The target is dolichyl-diphosphooligosaccharide--protein glycosyltransferase subunit 2 from Flavobacteriaceae, possibly just one domain of it. Its binding site consists mostly of loops and is addressed here by a helical minibinder of 82 residues.

Target sequence: MNLLKFKDWKKKAENLFGENIEDWKFQCPSCKGVQTLKDFKEAKIKDPETKFYFSCIGRWVENKGCKWTLGGLLQIHKTEVINKDGESIPVFEFDNSTVEK

Starting binder: NFVMKELRNLVREVFKEGVSPEELENFIIELFARHKKGLRPSERMIAFVEKHPALFSMAQYVSDNGLTSDQVIDAIKLVASQ

This is the structural model for those sequences.
Amino acid sequence: MNLLKFKDWKKKAENLFGENIEDWKFQCPSCKGVQTLKDFKEAKIKDPETKFYFSCIGRWVENKGCKWTLGGLLQIHKTEVINKDGESIPVFEFDNSTVEK
Amino acid sequence: NFVMKELRNLVREVFKEGVSPEELENFIIELFARHKKGLRPSERMIAFVEKHPALFSMAQYVSDNGLTSDQVIDAIKLVASQ
Repeated sequence: MNLLKFKDWKKKAENLFGENIEDWKFQCPSCKGVQTLKDFKEAKIKDPETKFYFSCIGRWVENKGCKWTLGGLLQIHKTEVINKDGESIPVFEFDNSTVEK
Repeated sequence: NFVMKELRNLVREVFKEGVSPEELENFIIELFARHKKGLRPSERMIAFVEKHPALFSMAQYVSDNGLTSDQVIDAIKLVASQ
């Protein structure tokens, strides 16, 4: 289990993808599909900022992704992020597969 | 009903991956027992799921529909008897 403070998680994402959160790439552990906040906004998914790191886009979009979401019966996540209130939130893993540095 | 019919379809997909009825029953029993205790799946259970992608779909469906261990076990036994 990786337990990260929010600032360290944010810095890791910025090193991989840059400072624009809309470009941060997350991989669903179930379907291996890659998703971003931009994808959620373009699909007009409500409250996308709380969903894109936690639930597969296929819960709202047909023919894309799958129905997986964190927080269910089968808790297989590898990373939790400590928010400013001290709460630990499970997150999808970053997708490193397309990062060439 | 529709929920149980879809559960049986998902069980069939798991069996197509080569998971035996006994393996799946034991996994479900342990998963629910650990969840009741506030425990995550064991490392062996995580490895098992990673080998069998159909388990993700089945487990998510069980969670989304609030199905009980007994309902899932009954579906496994019914499909296995076919």

The site includes a loop running from the target's Trp68 through Leu73 and Leu74 to His77, with Met1, Pro29, Ser30, Arg59 and Glu80 nearby. Each mutant carries one or two swaps in the binder and is compared with the incumbent, the best design so far. All structures and binding effects are computed estimates that only experiments could confirm.

## Position 64

What does Asp64 to Trp do in the binder's fourth helix? Predicted binding is much weaker. Aspartate forms a salt bridge with the target's Arg59, which a bulky, neutral indole cannot reproduce. The mutant has no reliable modelled placement, so that loss is a likely but unconfirmed cause.

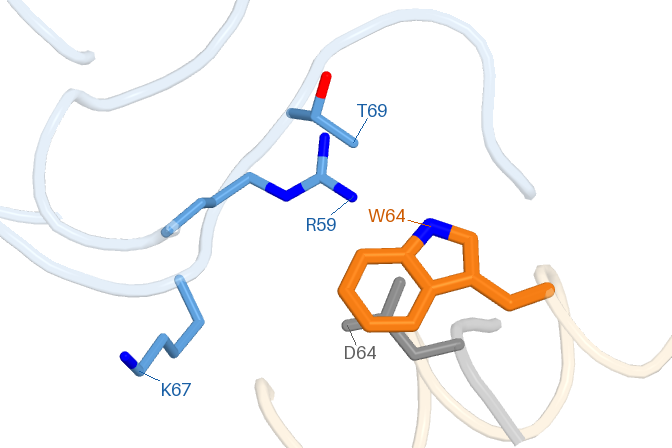
Asp64 to Trp near the target's Arg59, Lys67 and Thr69, with the old side chain gray, the new one orange and target residues blue. Here and below, any dashes link polar atoms that lie close in one sampled model; the text goes by what most predictions agree on, which may be fewer bonds.

## Position 62

How does Val62 to Ala, in the same helix, fare? It makes predicted binding much weaker. Valine only grazes the target's Leu73, and alanine makes no lasting contact, while the binder's Ser63 gains packing on that leucine. Such small changes do not explain so large a drop.

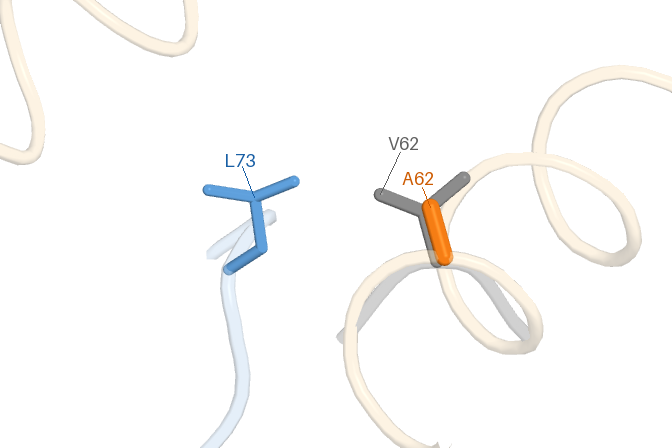
Val62 to Ala beside the target's Leu73.

## Positions 50 and 56

What follows from Glu50 to Arg in the third helix with Phe56 to Trp in the fourth? Predicted binding falls sharply. Glu50 has no steady target contact, whereas Phe56 lies against the target's Pro29, Ser30, Trp68 and Ile76. Tryptophan may be too large for that patch, but the mutant's position is uncertain and the charge reversal could also matter.

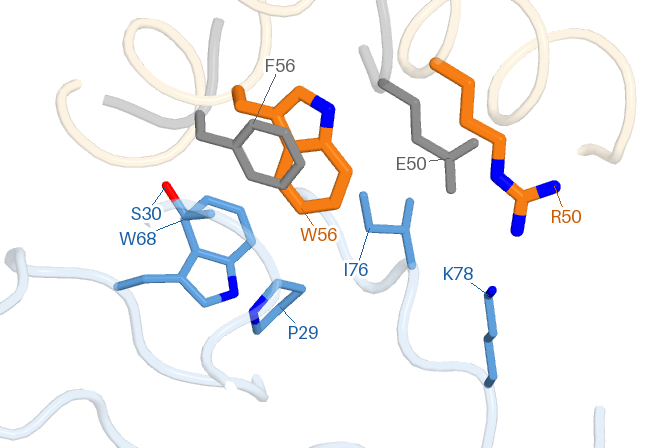
Phe56 to Trp and Glu50 to Arg, with the target's Pro29, Ser30, Trp68, Ile76 and Lys78.

## Position 41

What happens with Pro41 to Ala, in the loop between the second and third helices? Predicted binding is stronger, and this mutant becomes the incumbent. Proline rests on the target's Leu74 and Gln75; alanine instead makes a backbone-to-backbone hydrogen bond with Gln75, plausibly because it supplies the amide hydrogen that proline lacks.

The binder's Phe27, Ile46 and Val62 also gain packing on the target's Leu74, Ile76 and Leu73, respectively. These gains apparently outweigh the hydrogen bonds that the binder's Arg40 loses to the Gln75 backbone and the His77 side chain.

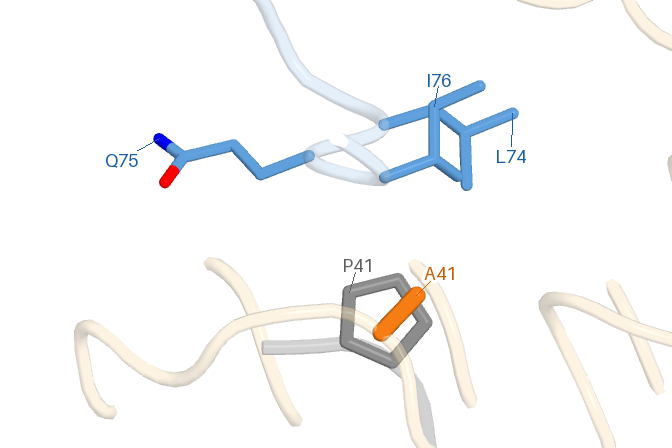
Pro41 to Ala beside the target's Leu74, Gln75 and Ile76.

## Positions 31 and 64

How do Leu31 to Phe, in the second helix, and Asp64 to Glu fare together? The pair leaves predicted binding far weaker, with no dependable arrangement of the complex. Leu31 fits against the target's Leu73 and Leu74, where a rigid ring might crowd. Glutamate keeps the negative charge, but its extra length might misalign the salt bridge with the target's Arg59. Either could be responsible.

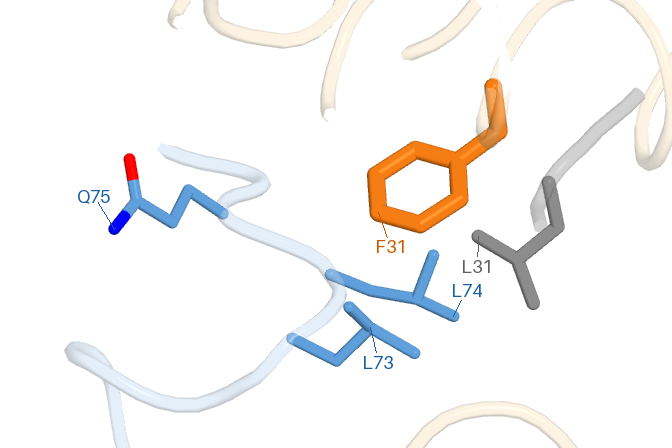
Leu31 to Phe near the target's Leu73, Leu74 and Gln75.

## Positions 41 and 56

What comes of Ala41 to Tyr with Phe56 to Met? Predicted binding is much weaker, and the binder cannot be placed with confidence. Ala41 sits close enough to bond with the target's Gln75 backbone, so tyrosine may lack room. Methionine replaces the ring lying on the target's Trp68 patch, but its separate effect cannot be read here.

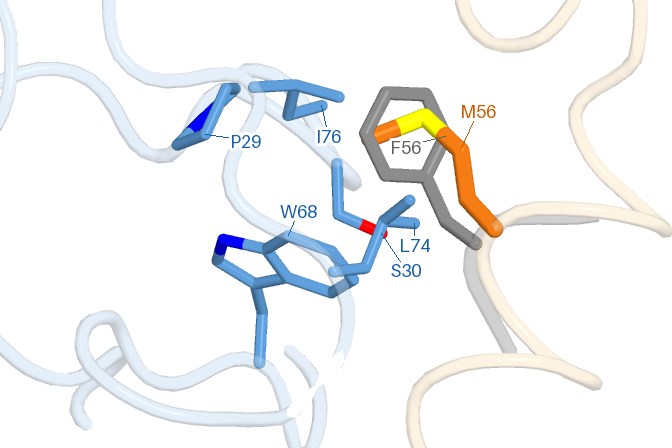
Phe56 to Met among the target's Pro29, Ser30, Trp68, Leu74 and Ile76.

## Position 40

What does the loop swap Arg40 to Glu do? Predicted binding drops steeply. Arginine lies against the target's Met1 and His77 and hydrogen bonds to the His77 backbone. Glutamate gives up these contacts and brings a negative charge near the target's Glu80, while the binder's Ile46 loses its packing on Ile76. In this setting, repulsion and lost contacts probably both contribute.

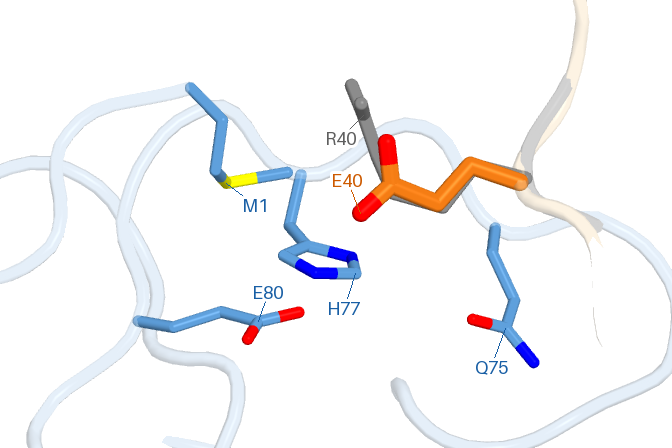
Arg40 to Glu with the target's Met1, Gln75, His77 and Glu80.

## Positions 46 and 50

How does the third helix respond to Ile46 to Leu with Glu50 to Met? Predicted binding is far weaker. In the incumbent, Ile46 touches the target's Ile76, and Glu50 now forms a salt bridge with the target's Lys78. Leucine changes the branching and methionine removes the charge, but with no trustworthy model of this complex, neither can be singled out.

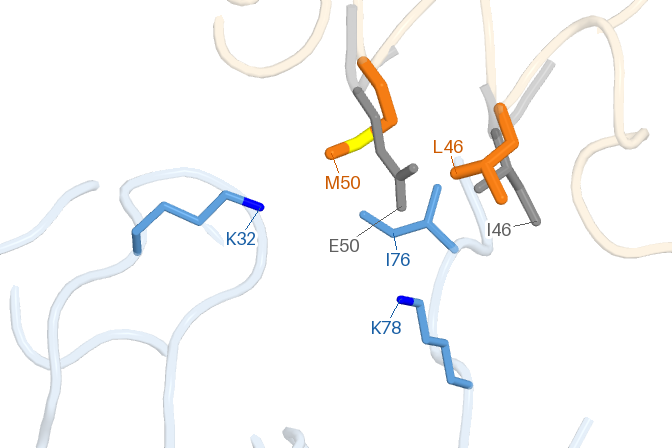
Ile46 to Leu and Glu50 to Met near the target's Lys32, Ile76 and Lys78.

## Position 46

What about Ile46 to Arg alone? Predicted binding strengthens, making this the new incumbent. Arginine keeps the packing on the target's Ile76 and adds hydrogen bonds to the backbone of Ile76 and His77. Its hydrocarbon stem and polar tip seem well matched to a loop offering both a nonpolar side chain and accessible backbone. Meanwhile, the binder's Arg40 loses its bond to the His77 backbone and gains packing on Gln75.

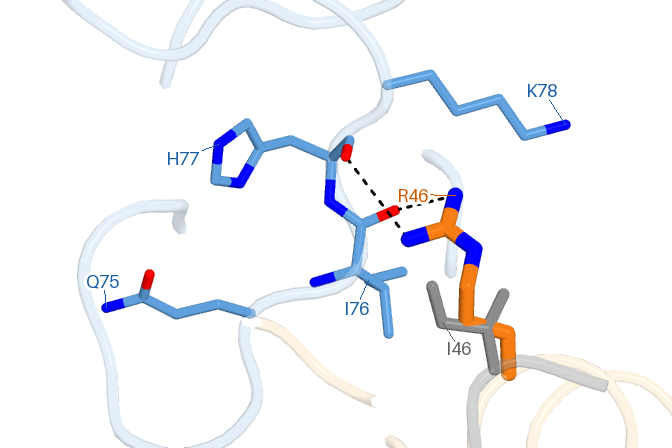
Ile46 to Arg beside the target's Gln75, Ile76, His77 and Lys78.

## Positions 46 and 56, with glutamine

What results from Arg46 to Leu with Phe56 to Gln? Predicted binding weakens greatly, and no clear binding arrangement emerges. Leucine cannot make arginine's hydrogen bonds to the target's Ile76 and His77 backbone, and glutamine offers a polar amide to the largely nonpolar patch around the target's Trp68. Both are plausible costs.

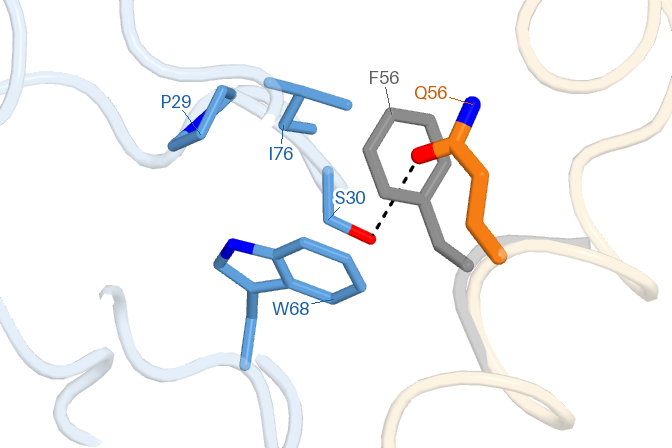
Phe56 to Gln with the target's Pro29, Ser30, Trp68 and Ile76.

## Positions 46 and 56, with threonine

And Arg46 to Thr with Phe56 to Leu? Predicted binding is about the same, so the incumbent stays. Threonine loses the backbone bonds and only brushes the target's Ile76. Leucine keeps contact with the target's Ser30 and Trp68 but not Pro29 or Ile76. The thinner contacts do not explain the tie, though it suggests that neither Arg46 nor a ring at 56 is indispensable.

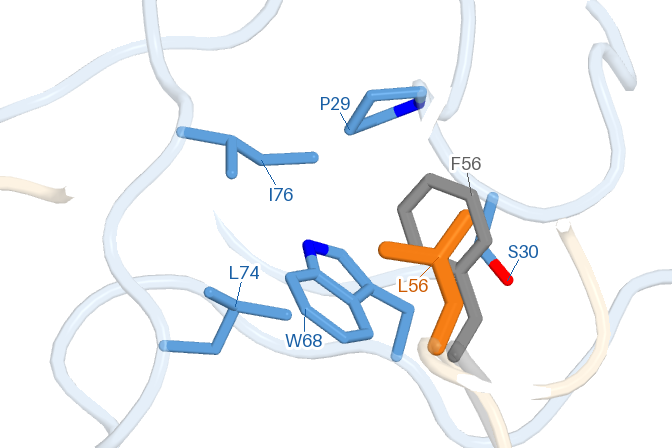
Phe56 to Leu among the target's Pro29, Ser30, Trp68, Leu74 and Ile76.

## Positions 35 and 40

What happens when His35 to Tyr, in the second helix, accompanies Arg40 to Glu? Predicted binding hardly changes, and neither swap is kept. Tyrosine lies on the target's Leu73 as histidine does. Glutamate touches the target's Met1 and His77, loses Gln75 and again sits near Glu80. The reversal may cost less now that the binder's Arg46 holds the His77 backbone, or tyrosine may compensate.

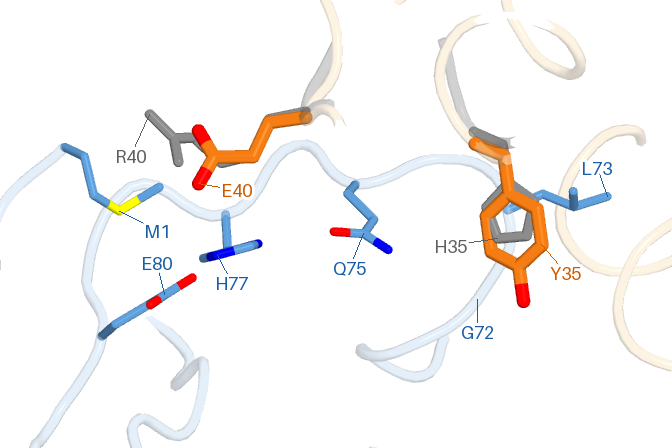
Arg40 to Glu and His35 to Tyr, with the target's Met1, Gly72, Leu73, Gln75, His77 and Glu80.

## Position 59

How does the binder's Ala59 to Thr fare in the fourth helix? Predicted binding stays level, and alanine remains. Both residues pack against the target's Leu74, so there appears to be room for a slightly larger side chain, although the added hydroxyl finds no target partner.

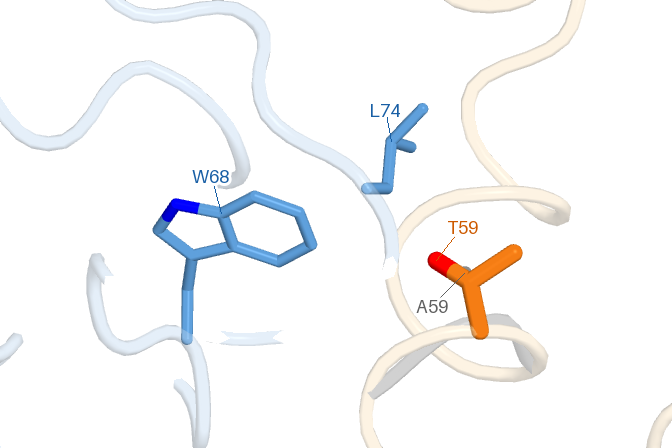
Ala59 to Thr beside the target's Trp68 and Leu74.

## Positions 56 and 62

What do Phe56 to Met and Val62 to Ala do together? Predicted binding is stronger, and the incumbent takes both swaps. Methionine retains phenylalanine's contacts with the target's Pro29, Ser30, Trp68 and Ile76, perhaps fitting them better through its flexibility. Alanine reduces valine's packing on the target's Leu73 to a light touch.

Each swap has appeared in a much weaker predicted binder, so context evidently matters, and neither can take the credit alone. The tolerance of Met56 here does cast suspicion on Tyr41 in their earlier pairing.

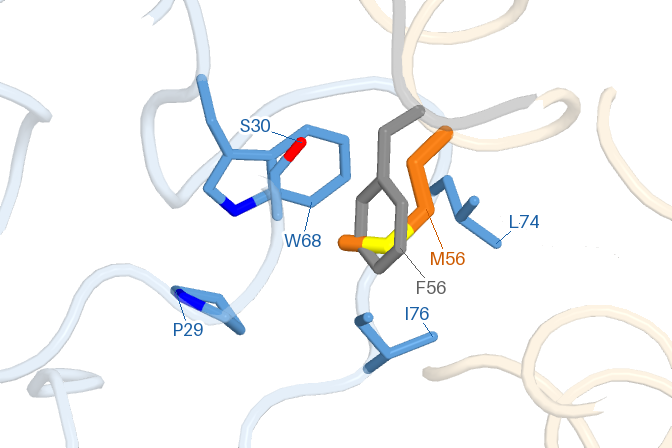
Phe56 to Met with the target's Pro29, Ser30, Trp68, Leu74 and Ile76.

## Positions 40 and 59

What is the effect of Arg40 to Asn with Ala59 to Trp? Predicted binding is much weaker, and the modelled placement becomes unreliable. Asparagine may be too short to span the target's Met1, Gln75 and His77 as arginine does. Tryptophan may be too large where alanine already meets the target's Leu74. Their effects cannot be separated.

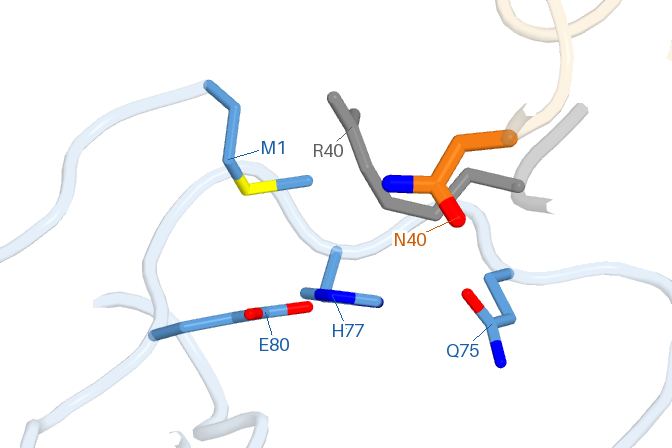
Arg40 to Asn near the target's Met1, Gln75, His77 and Glu80.

## Positions 46 and 56, with tyrosine

How do Arg46 to Tyr and Met56 to Tyr fare? Predicted binding declines sharply, leaving no credible view of the new contacts. A rigid ring at 46 may fail to follow arginine's path to the target's Ile76 and His77 backbone. At 56, where phenylalanine fits, tyrosine's added hydroxyl might be unwelcome in the patch around the target's Trp68.

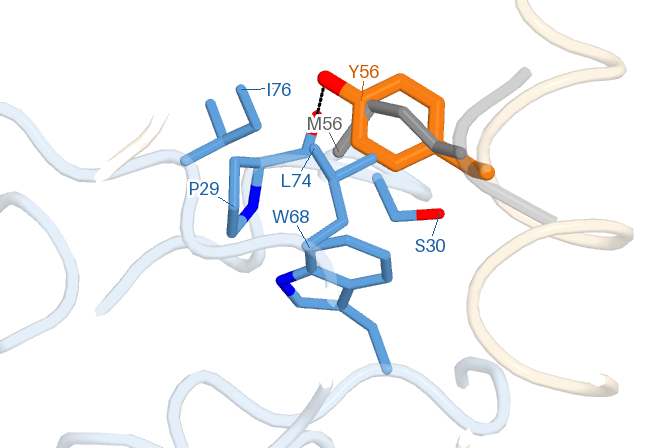
Met56 to Tyr among the target's Pro29, Ser30, Trp68, Leu74 and Ile76.

## Positions 32 and 60

What follows from Phe32 to Met in the second helix and Gln60 to Val in the fourth? The result is far weaker predicted binding. Phe32 covers the target's Leu73, while Gln60 lies on the target's Trp68 and hydrogen bonds to the Thr69 backbone. Valine's side chain cannot make that bond, and methionine loses the broad ring surface. The mutant's placement is too doubtful to tell which matters more.

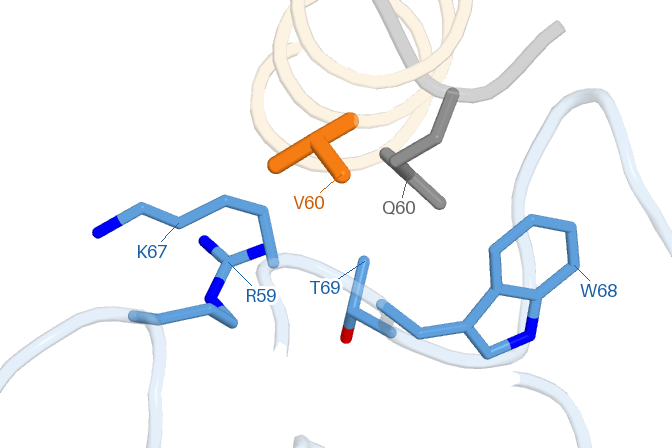
Gln60 to Val with the target's Arg59, Lys67, Trp68 and Thr69.

## Positions 31 and 41

What comes of Leu31 to Ala with Ala41 to Val? Predicted binding is weaker. Valine keeps the backbone bond to the target's Gln75 and adds packing on Leu74, Gln75 and Ile76. However, Ala31 reaches only the target's Leu73, losing Leu74, and the binder's Ser63 stops packing on Leu73. Poorer coverage of the leucines may outweigh the gain, though valine could also strain the loop.

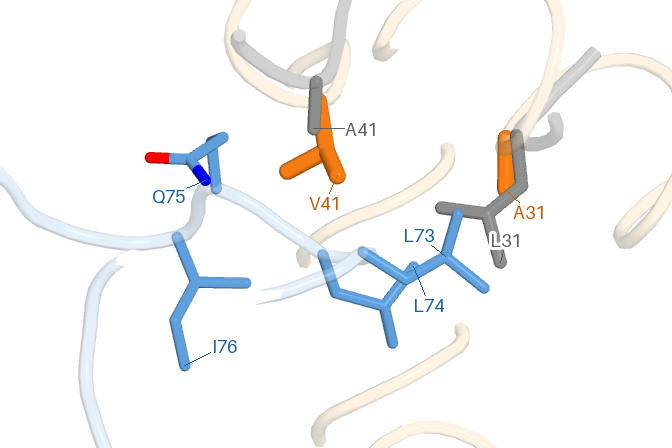
Ala41 to Val and Leu31 to Ala beside the target's Leu73, Leu74, Gln75 and Ile76.

## Position 59, alongside Met56 and Ala62

What does Ala59 to Thr do in the present incumbent? Once more, predicted binding is essentially unchanged, and the swap is not kept. Threonine meets the target's Leu74 just as alanine does, suggesting that either small residue serves.

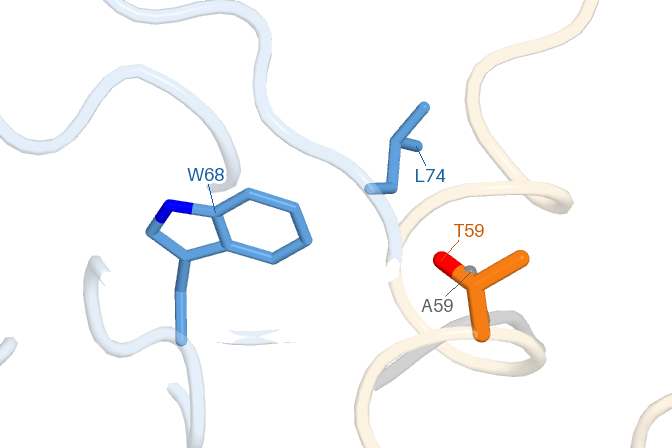
Ala59 to Thr near the target's Trp68 and Leu74.

## The resulting design

The best design overall carries Pro41 to Ala, Ile46 to Arg, Phe56 to Met and Val62 to Ala. Its predicted binding is much stronger than the starting binder's, and its interface is modelled with confidence.

Final binder: NFVMKELRNLVREVFKEGVSPEELENFIIELFARHKKGLRASERMRAFVEKHPALMSMAQYASDNGLTSDQVIDAIKLVASQ

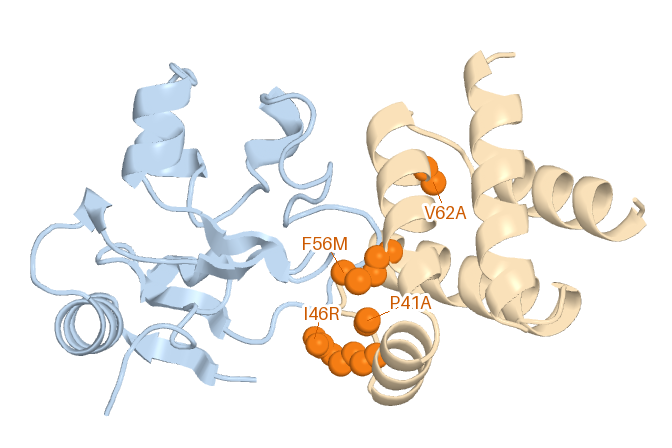
The whole final complex, with the target pale blue, the binder pale orange and the side chains that differ from the start as orange spheres.

## What this target wants

The predictions favor nonpolar coverage of the target's Leu73 and Leu74, supplied by the binder's Phe27, Leu31, Phe32, His35, Val49 and a small residue at 59. For the target's Pro29, Ser30, Trp68 and Ile76 patch, they favor a moderately sized nonpolar residue at binder position 56, with methionine, alongside Ala62, in the best design.

They also favor hydrogen bonds to the target's loop backbone: the binder's Ala41 to Gln75, Arg46 to Ile76 and His77, Gln60 to Thr69, and Ser63 to Leu73. At the edges, the binder's Asp64 pairs with the target's Arg59, and Arg40 lies across Met1, Gln75 and His77.

The predictions argue against tryptophan at binder position 64 and proline at 41, and make glutamate at 40 a risk that depends on its surroundings. More tentatively, since these swaps come in pairs, they discourage aromatic rings at 31, 41, 46 and 59, alanine at 31, valine at 60, and tryptophan, tyrosine or glutamine at 56.